Antibody Fv variants against ribosomal silencing factor RsfS

The target was ribosomal silencing factor RsfS from Chloroflexota.

Target sequence: MEGQTLVQVHPTSNEQDDPLALAHRILEIFEEKQAEDLLLLDMRPVTLIADYFLISTTTSARQSRAVIDEVATRIKQEMGTHPLGIHGHPESGWVIMDYGSVVVHVFDPERRAYYDLEGLWADAPVVVRVA

Starting Fv, numbered sequentially along its heavy (H:) and light (L:) chains: VH: QVQLQESGPGLVKPSETLSVTCTVSGGSISSDYDAWGWIRQPPGKGLEWIGSILALVLPHYNPSLKSRVTISVDTSKNQFSLKLSSVTAADTAVYYCARLELVHSDGGPGGTYFVFDHWGQGTLVTVSS VL: DIQMTQSPSTLSASVGDSVTITCRASQSISDKLAWYQQKPGKAPKLLIYKASSLQSGVPSRFSGSGSGTEFTLTISSLQPDDFATYYCQQGRNDPLTFGQGTKLEIK

Structure prediction before any mutation:
């Protein structure tokens, strides 16, 4: 399996030295779980909250829970890291997985449109956009 | 309908940590995904944004203060708090808490931004040796 | 950082006058501008958002205009209650920043 050969040898001193690699891996998991409207923003020029925001939309609380659980499980297995915190609830329509340098947002459609994080930080460069 | 009230010590010694708490009434801090923030005003001077917290967990701070500022939330008490470490006389100010309301731009691409639509009455914190 | 510069710093006027306060942004902020009124010893109060939209409960003698880098707050037919300090605030970029204030005094 090519995925198993992509598991990188753990860095000798710092597991967080490549936040972009973490963000891309989570984005791949989102695609596999069919989360929609995927957006990876480079937040470094516009805010100090994080290096990257990764934003997705799910259409049900069940899908949201499945996506969140899958990301947490696979990132722990593959990269040896877990979130500093998970905030919100799938039924609330906005869940945040805080990986420190990468902040992951899982929205329902209504909250995605209302909060419009990409509009709040409109100057943040778009690294990846997947409809 | 939402009301905000600051509380904290009026006097803080230099090098110590300034702490102010905002109590929210007339609404639940946890039932909405609003943003909550802190602004200060030195006596006789203008307004300076200190920082805000979005969705109870996404803080962002004024870069001029960033290493000294923490905003935290206590949902069980319907409160959010400001801590500012290593204070000097320059940190003497009236400290306001506020709710931030999300505003959407008309029609075009360009997104959204925050305004401060409800303010507490403010509390003076004096830094003096 | 986006700097907000207000002019004039102090403005003297009489009840019944119309006045205009100007706010200039150091770079374009489109319509992401708010105006606040502050009376001595009180918290600021939101008057106008989105450059020209009147906040609920604010009298219609207050109006705002502008886009990009130049904005104005106009107060027509001044009332005694309008003598206060006025601040603009940009919401385009962090850090959120305010103008230095314009004090409107009774002549």
């Amino acid at each position: 399996m090519e995925g198993q050969t992509l598991v990188q040898v753990h860095p000798t001193s710092n597991e967080q030295d490549d936040p972009l690699a973490l963000a891309h891996r989570i984005l791949e998991i989102f695609e596999e779980k069919q989360a929609e409207d995927l957006l990876l923003l480079d937040m470094r020029p516009v805010t100090l909250i994080a290096d990257y925001f990764l934003i997705s939309t799910t259409t049900s609380a069940r899908q949201s829970r499945a996506v969140i659980d899958e990301v947490a499980t696979r990132i722990k297995q593959e990269m040896g890291t877990h979130p500093l915190g998970i905030h919100g609830h799938p039924e609330s329509g906005w869940v945040i997985m805080d990986y420190g340098s990468v902040v992951v947002h899982v929205f329902d459609p209504e909250r995605r449109a209302y909060y419009d994080l990409e509009g709040l930080w409109a100057d943040a460069p778009v690294v990846v956009r997947v409809a | 309908q939402v009301q905000l009230q600051e509380s904290g010590p009026g006097l803080v010694k230099p090098s110590e940590t300034l702490s102010v708490t905002c109590t929210v009434s007339g609404g639940s801090i946890s039932s909405d995904y609003d943003a909550w923030g802190w602004i200060r005003q030195p006596p006789g001077k203008g307004l300076e944004w200190i920082g805000s917290i979005l969705a109870l967990v996404l803080p962002h701070y004024n870069p001029s203060l960033k290493s000294r500022v923490t905003i935290s939330v206590d949902t069980s008490k319907n409160q959010f708090s400001l801590k500012l470490s290593s204070v000097t006389a320059a940190d003497t100010a009236v400290y306001y808490c506020a709710r931030l309301e999300l505003v959407h731009s008309d029609g075009g691409p360009g997104g959204t931004y925050f305004v401060f639509d409800h303010w507490g009455q403010g509390t003076l914190v004096t830094v003096s040796s | 950082d986006i700097q907000m510069t207000q002019s004039p710093s102090t403005l003297s006027a009489s009840v019944g006058d119309s006045v205009t306060i100007t706010c200039r942004a150091s770079q374009s902020i489109s319509d992401k501008l708010a105006w606040y009124q502050q009376k001595p010893g009180k918290a600021p109060k939101l008057l106008i958002y989105k450059a020209s939209s009147l906040q609920s409960g604010v009298p219609s003698r207050f109006s705002g205009s502008g886009s990009g880098t130049e904005f104005t707050l106009t107060i027509s037919s001044l009332q005694p209650d309008d003598f206060a300090t006025y601040y603009c605030q940009q919401g385009r970029n962090d850090p959120l920043t305010f103008g230095q204030g314009t004090k409107l005094e009774i002549k």

All structures and binding outcomes here were predicted by computation, and none was measured.

Predicted binding under L:Arg92 to Ile was impaired. This CDR-L3 arginine had formed a salt bridge with the target's Asp123, whereas isoleucine only grazed Leu120 (unprefixed residues are the target's). Losing the charge pair probably explained the drop, and the starting design remained the incumbent.

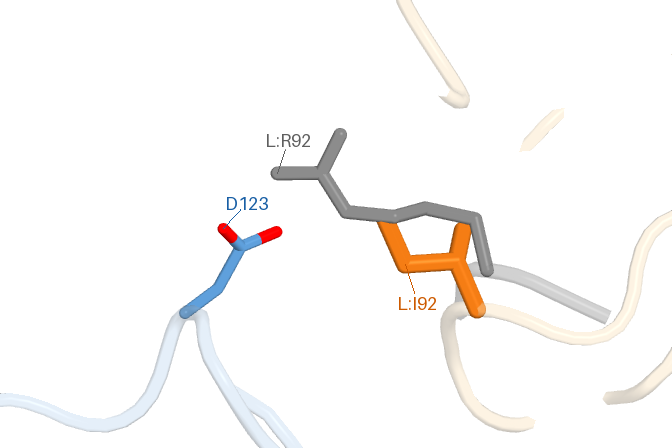
L:Arg92 to Ile beside Asp123, with the old side chain gray, the new one orange and target residues blue. In every panel, a dashed line is a polar contact in that particular model; a bond that most other predictions lack is treated as absent in the text.

Pairing H:Ala55 to Ile in CDR-H2 with H:Phe114 to Ile in CDR-H3 did not move predicted binding appreciably. The isoleucines kept their predecessors' hydrophobic partners, Trp94 and Leu120 respectively. The pose shifted, trading some packing elsewhere for new contacts, including a salt bridge from H:Asp32 to Arg111. Neither swap was kept.

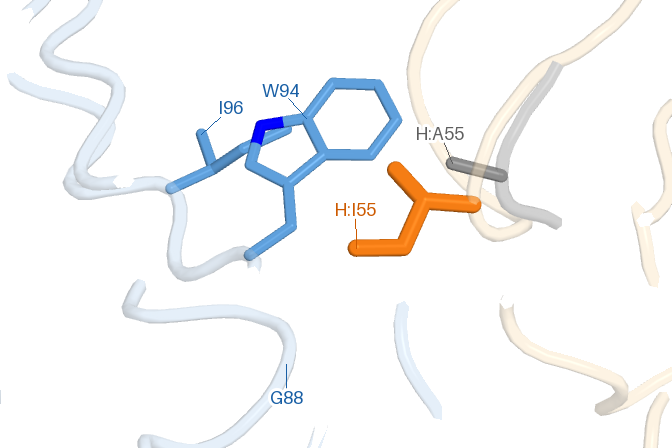
H:Ala55 to Ile near Gly88, Trp94 and Ile96.

With H:Leu102 to Asp, the modelled hold on the target loosened greatly. The CDR-H3 leucine had nestled among Tyr114, Tyr115 and Leu120, and the variant could not be placed reliably. A carboxylate was probably too costly to bury in that hydrophobic patch.

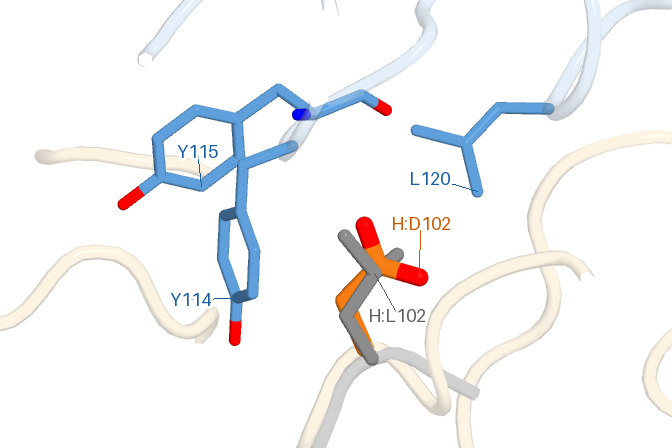
H:Leu102 to Asp, overlaid on the earlier pose, with Tyr114, Tyr115 and Leu120.

Predicted affinity following H:Leu58 to Tyr turned out far lower. The CDR-H2 leucine had rested against Trp94, Ile96 and His105 on the target's strands, while tyrosine met Phe53 and Val103 instead. The longer, rigid ring apparently could not occupy the same seat.

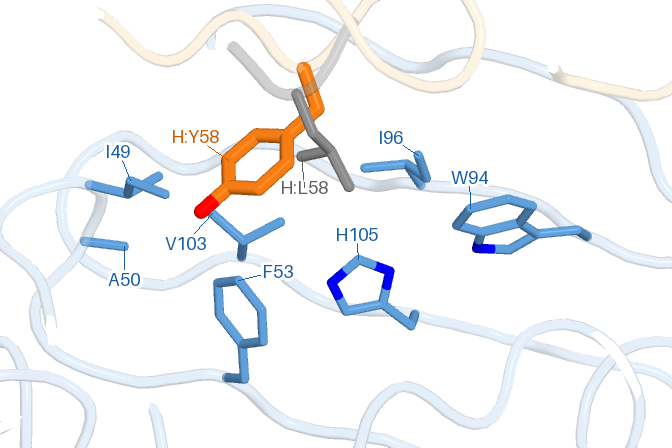
H:Leu58 to Tyr among Phe53, Trp94, Ile96, Val103 and His105.

The variant bearing H:His60 to Thr and L:Asp94 to Asn was predicted to engage the target more tightly than the incumbent, and replaced it. In CDR-H2, histidine's packing against Ile49 gave way to threonine's faint contact with Trp121. In CDR-L3, aspartate had brushed Val46, Thr47 and Trp121, and asparagine had no lasting partner. Hydrogen bonds appeared between H:Asp32 and Tyr115 and between H:Tyr33 and Trp94. Shedding a charge near nonpolar residues may have helped, but neither swap was tested alone.

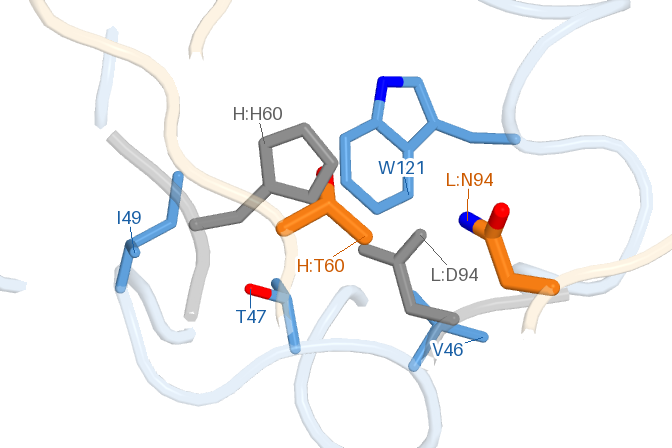
H:His60 to Thr and L:Asp94 to Asn near Val46, Thr47, Ile49 and Trp121.

Once H:Thr112 to Arg was introduced, the Fv became a much weaker binder in the model. The CDR-H3 threonine had lain against Asp116. Arginine kept that contact, reached Leu120 and hydrogen-bonded to the Tyr114 backbone, but H:His104 lost its own bond to that backbone. The long side chain may have displaced a better-placed partner.

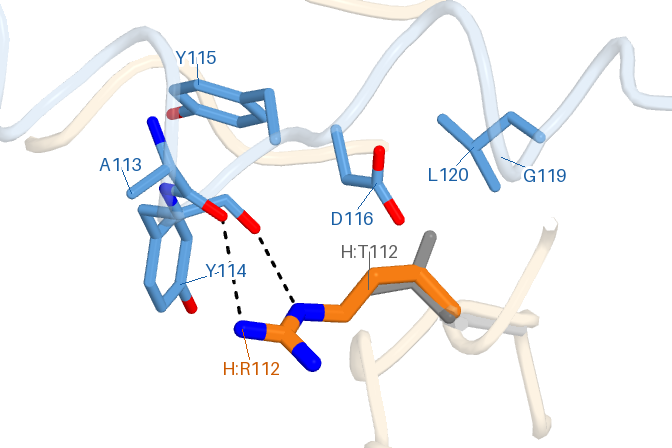
H:Thr112 to Arg near Tyr114, Asp116 and Leu120.

Predicted binding under H:Leu58 to Tyr, now made in the new incumbent, was severely impaired. Leucine had been touching Ile49 as well as Trp94, Ile96 and His105, and tyrosine yielded no dependable pose. Losses in both backgrounds suggested that the site suited a compact aliphatic side chain.

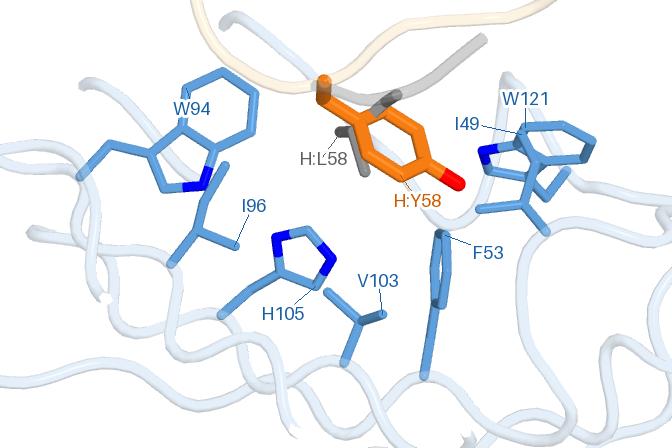
H:Leu58 to Tyr with Ile49, Trp94, Ile96 and His105.

H:Tyr33 to Trp in CDR-H1 made little difference to expected binding and was not kept. Tryptophan gave up tyrosine's hydrogen bonds to Ser92 and the Trp94 backbone, but still leaned on Trp94 and Tyr115. It added contact with Gly88 and a backbone hydrogen bond to Tyr115, so gains and losses may have cancelled.

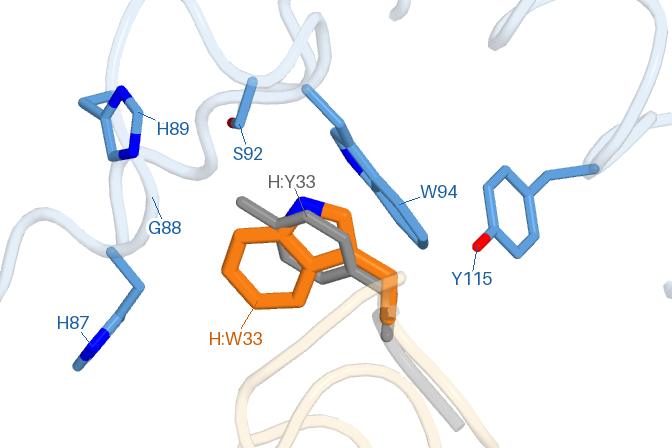
H:Tyr33 to Trp near Gly88, Ser92, Trp94 and Tyr115.

With H:Gly111 to Ser and H:Phe114 to Tyr, both in CDR-H3, the computed hold loosened sharply. Serine skimmed Asp116 as glycine had, and tyrosine retained the contact with Leu120, so the contacts did not explain the loss. A stiffer loop or a poorly accommodated hydroxyl could have been responsible.

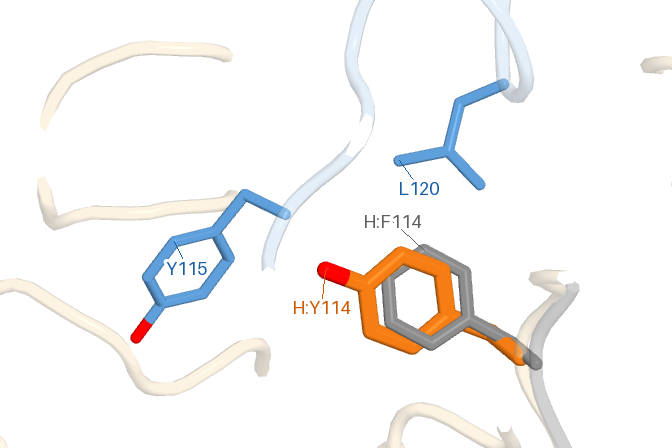
H:Phe114 to Tyr beside Tyr115 and Leu120.

Modelled affinity following H:Leu54 to Ile in CDR-H2 and H:Gly110 to Arg in CDR-H3 came out far lower. Isoleucine kept Trp94 and added Tyr115. Glycine had lightly touched Asp116, Gly119 and Ala122, of which arginine retained only Asp116. The pose shifted, and H:Tyr33 left Ser92 and Trp94 for Glu110 and Tyr114. Either swap could have driven the rearrangement.

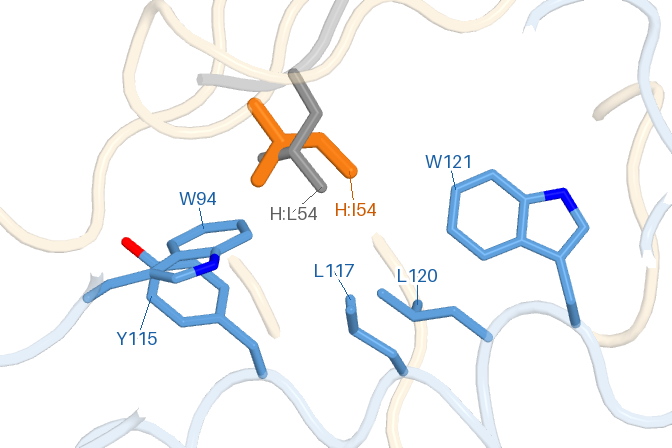
H:Leu54 to Ile near Trp94 and Tyr115.

The variant bearing L:Asn93 to Gly was expected to engage the target more tightly, and it became the incumbent. The CDR-L3 asparagine had by then only grazed Asp123, and glycine made no persistent contact. Elsewhere, the H:Gly111 backbone gained a hydrogen bond to Asp116. The benefit was probably indirect, perhaps from a more flexible loop letting the Fv settle.

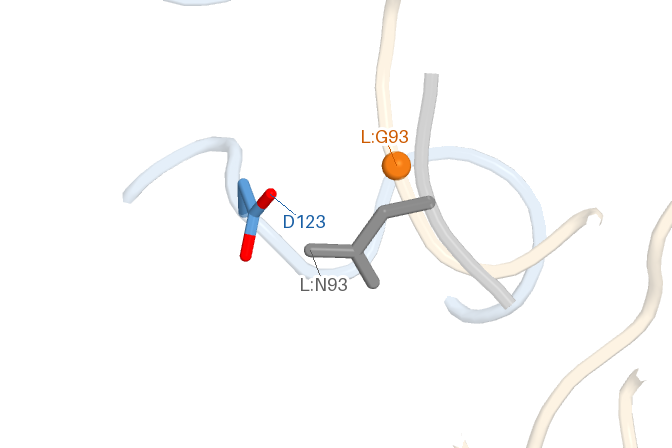
L:Asn93 to Gly beside Asp123.

Once H:Gly111 to Arg was introduced, the Fv became a far weaker predicted binder. Glycine's backbone hydrogen bond to Asp116 gave way to glancing contacts with Asp116 and Gly119, and H:Thr112 lost a bond to the Asp116 backbone. This stretch seemed to depend on glycine's close approach or flexibility, which would also fit the earlier serine variant.

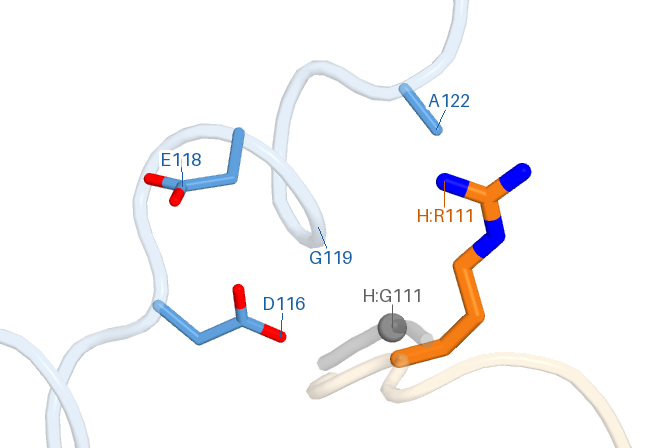
H:Gly111 to Arg near Asp116 and Gly119.

Predicted binding under L:Pro95 to Arg was improved, making this the next incumbent. The CDR-L3 proline had lacked a steady partner, whereas arginine hydrogen-bonded to the Val46 backbone. Neighboring L:Asn94 also came to lie against Leu120 and Trp121, forming a main-chain hydrogen bond with Leu120. Removing proline's constraint plausibly let the loop reach the target.

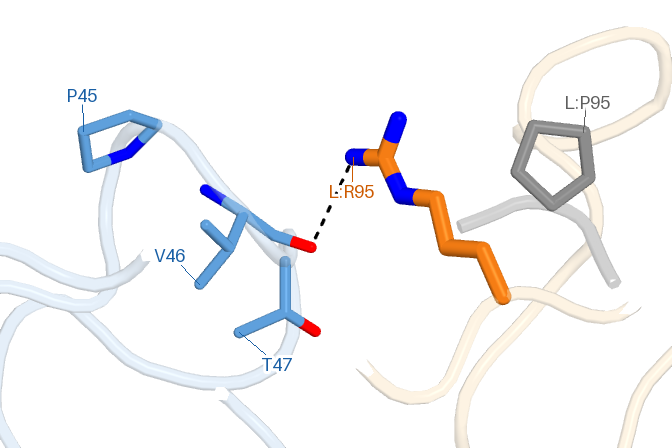
L:Pro95 to Arg beside Pro45, Val46 and Thr47.

H:Tyr33 to Thr left modelled binding about where it was, and the incumbent stayed. Threonine lost the ring's packing against Tyr115 but preserved the backbone hydrogen bond to it, while framework H:Lys66 lost touch with Leu48. The ring apparently contributed little in this background.

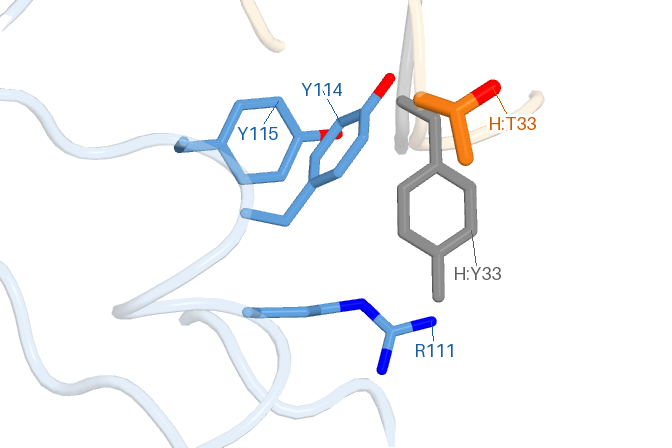
H:Tyr33 to Thr near Arg111, Tyr114 and Tyr115.

With H:Leu54 to Ser, the predicted hold slackened greatly. Leucine had pressed against Trp94 and Tyr115, and the small, polar serine held neither. H:Leu56 moved onto Trp94, but H:Ala55 and H:Leu58 lost it and H:Val57 left His87. The leucine therefore seemed to anchor much of CDR-H2.

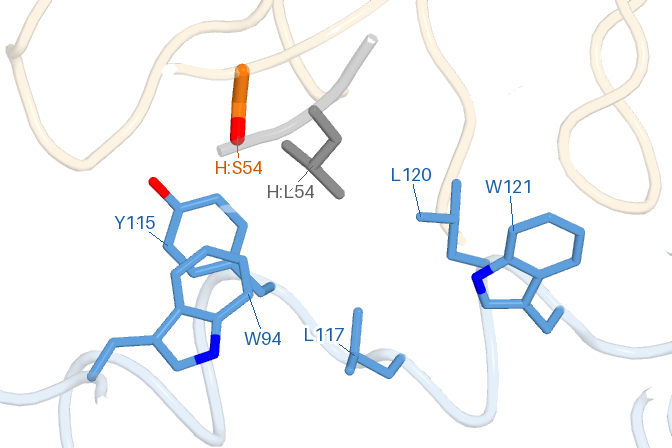
H:Leu54 to Ser near Trp94 and Tyr115.

Computed affinity following H:Tyr33 to His proved essentially unchanged, and the swap was not kept. Like threonine, histidine retained the backbone bond to Tyr115, while the packing there and the contact between H:Lys66 and Leu48 disappeared. Every replacement tried here made that bond, suggesting that the main chain mattered more than the side chain.

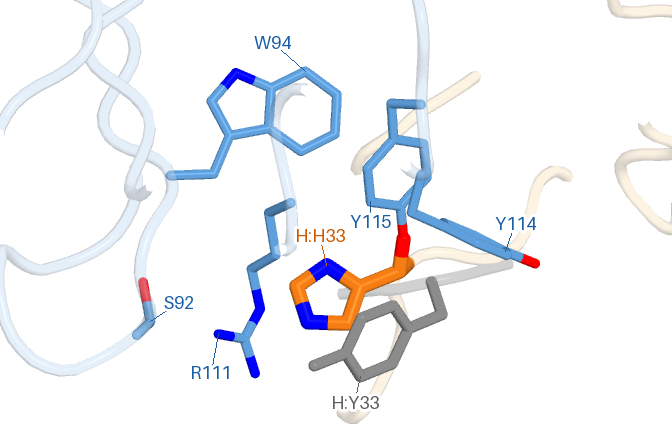
H:Tyr33 to His near Trp94, Tyr114 and Tyr115.

The variant bearing L:Asn94 to Arg was predicted to engage the target far less tightly than the incumbent. Arginine still touched Trp121 and hydrogen-bonded to the Leu120 backbone, but lost asparagine's main-chain pairing and packing with Leu120. It formed a salt bridge with Asp123 while L:Arg92 lost its own, suggesting competition for the carboxylate. H:Leu58 also slipped off Ile96.

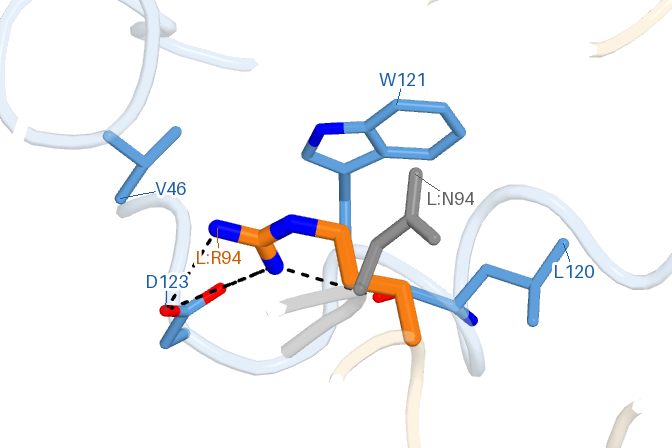
L:Asn94 to Arg near Leu120, Trp121 and Asp123.

The best design carried H:His60 to Thr, L:Asn93 to Gly, L:Asp94 to Asn and L:Pro95 to Arg. It was predicted to bind far better than the starting Fv, with a confidently modelled interface.

Final sequence: VH: QVQLQESGPGLVKPSETLSVTCTVSGGSISSDYDAWGWIRQPPGKGLEWIGSILALVLPTYNPSLKSRVTISVDTSKNQFSLKLSSVTAADTAVYYCARLELVHSDGGPGGTYFVFDHWGQGTLVTVSS VL: DIQMTQSPSTLSASVGDSVTITCRASQSISDKLAWYQQKPGKAPKLLIYKASSLQSGVPSRFSGSGSGTEFTLTISSLQPDDFATYYCQQGRGNRLTFGQGTKLEIK

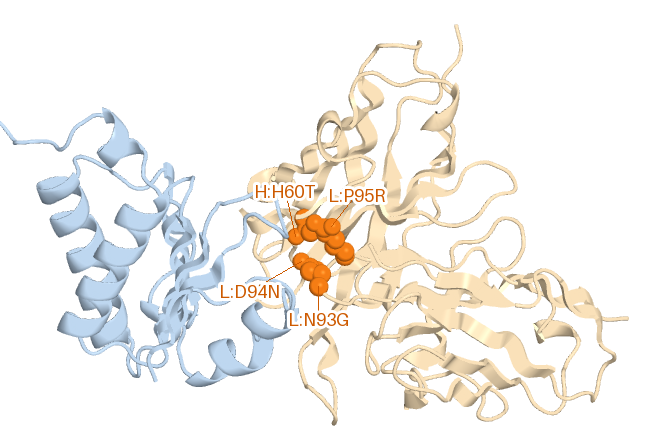
The final complex, with the target pale blue, the binder pale orange and side chains that differ from the start as orange spheres.

The predictions favored a hydrophobic core of leucines: H:Leu54 against Trp94 and Tyr115, H:Leu58 against Ile49, Trp94, Ile96 and His105, and H:Leu102 against Tyr114 and Tyr115. Around it, they favored glycine at H:111 and compact threonine at H:112 beside Asp116, with H:His104 bonded to the Tyr114 backbone. H:33 tolerated varied side chains.

In CDR-L3, the models preferred arginine at L:92 for Asp123, glycine at L:93, asparagine at L:94 against Leu120 and Trp121, and arginine at L:95 for the Val46 backbone. They argued against small polar or charged replacements in the core, tyrosine at H:58, and arginine at H:111, H:112 or L:94, where new contacts tended to come at the expense of established ones.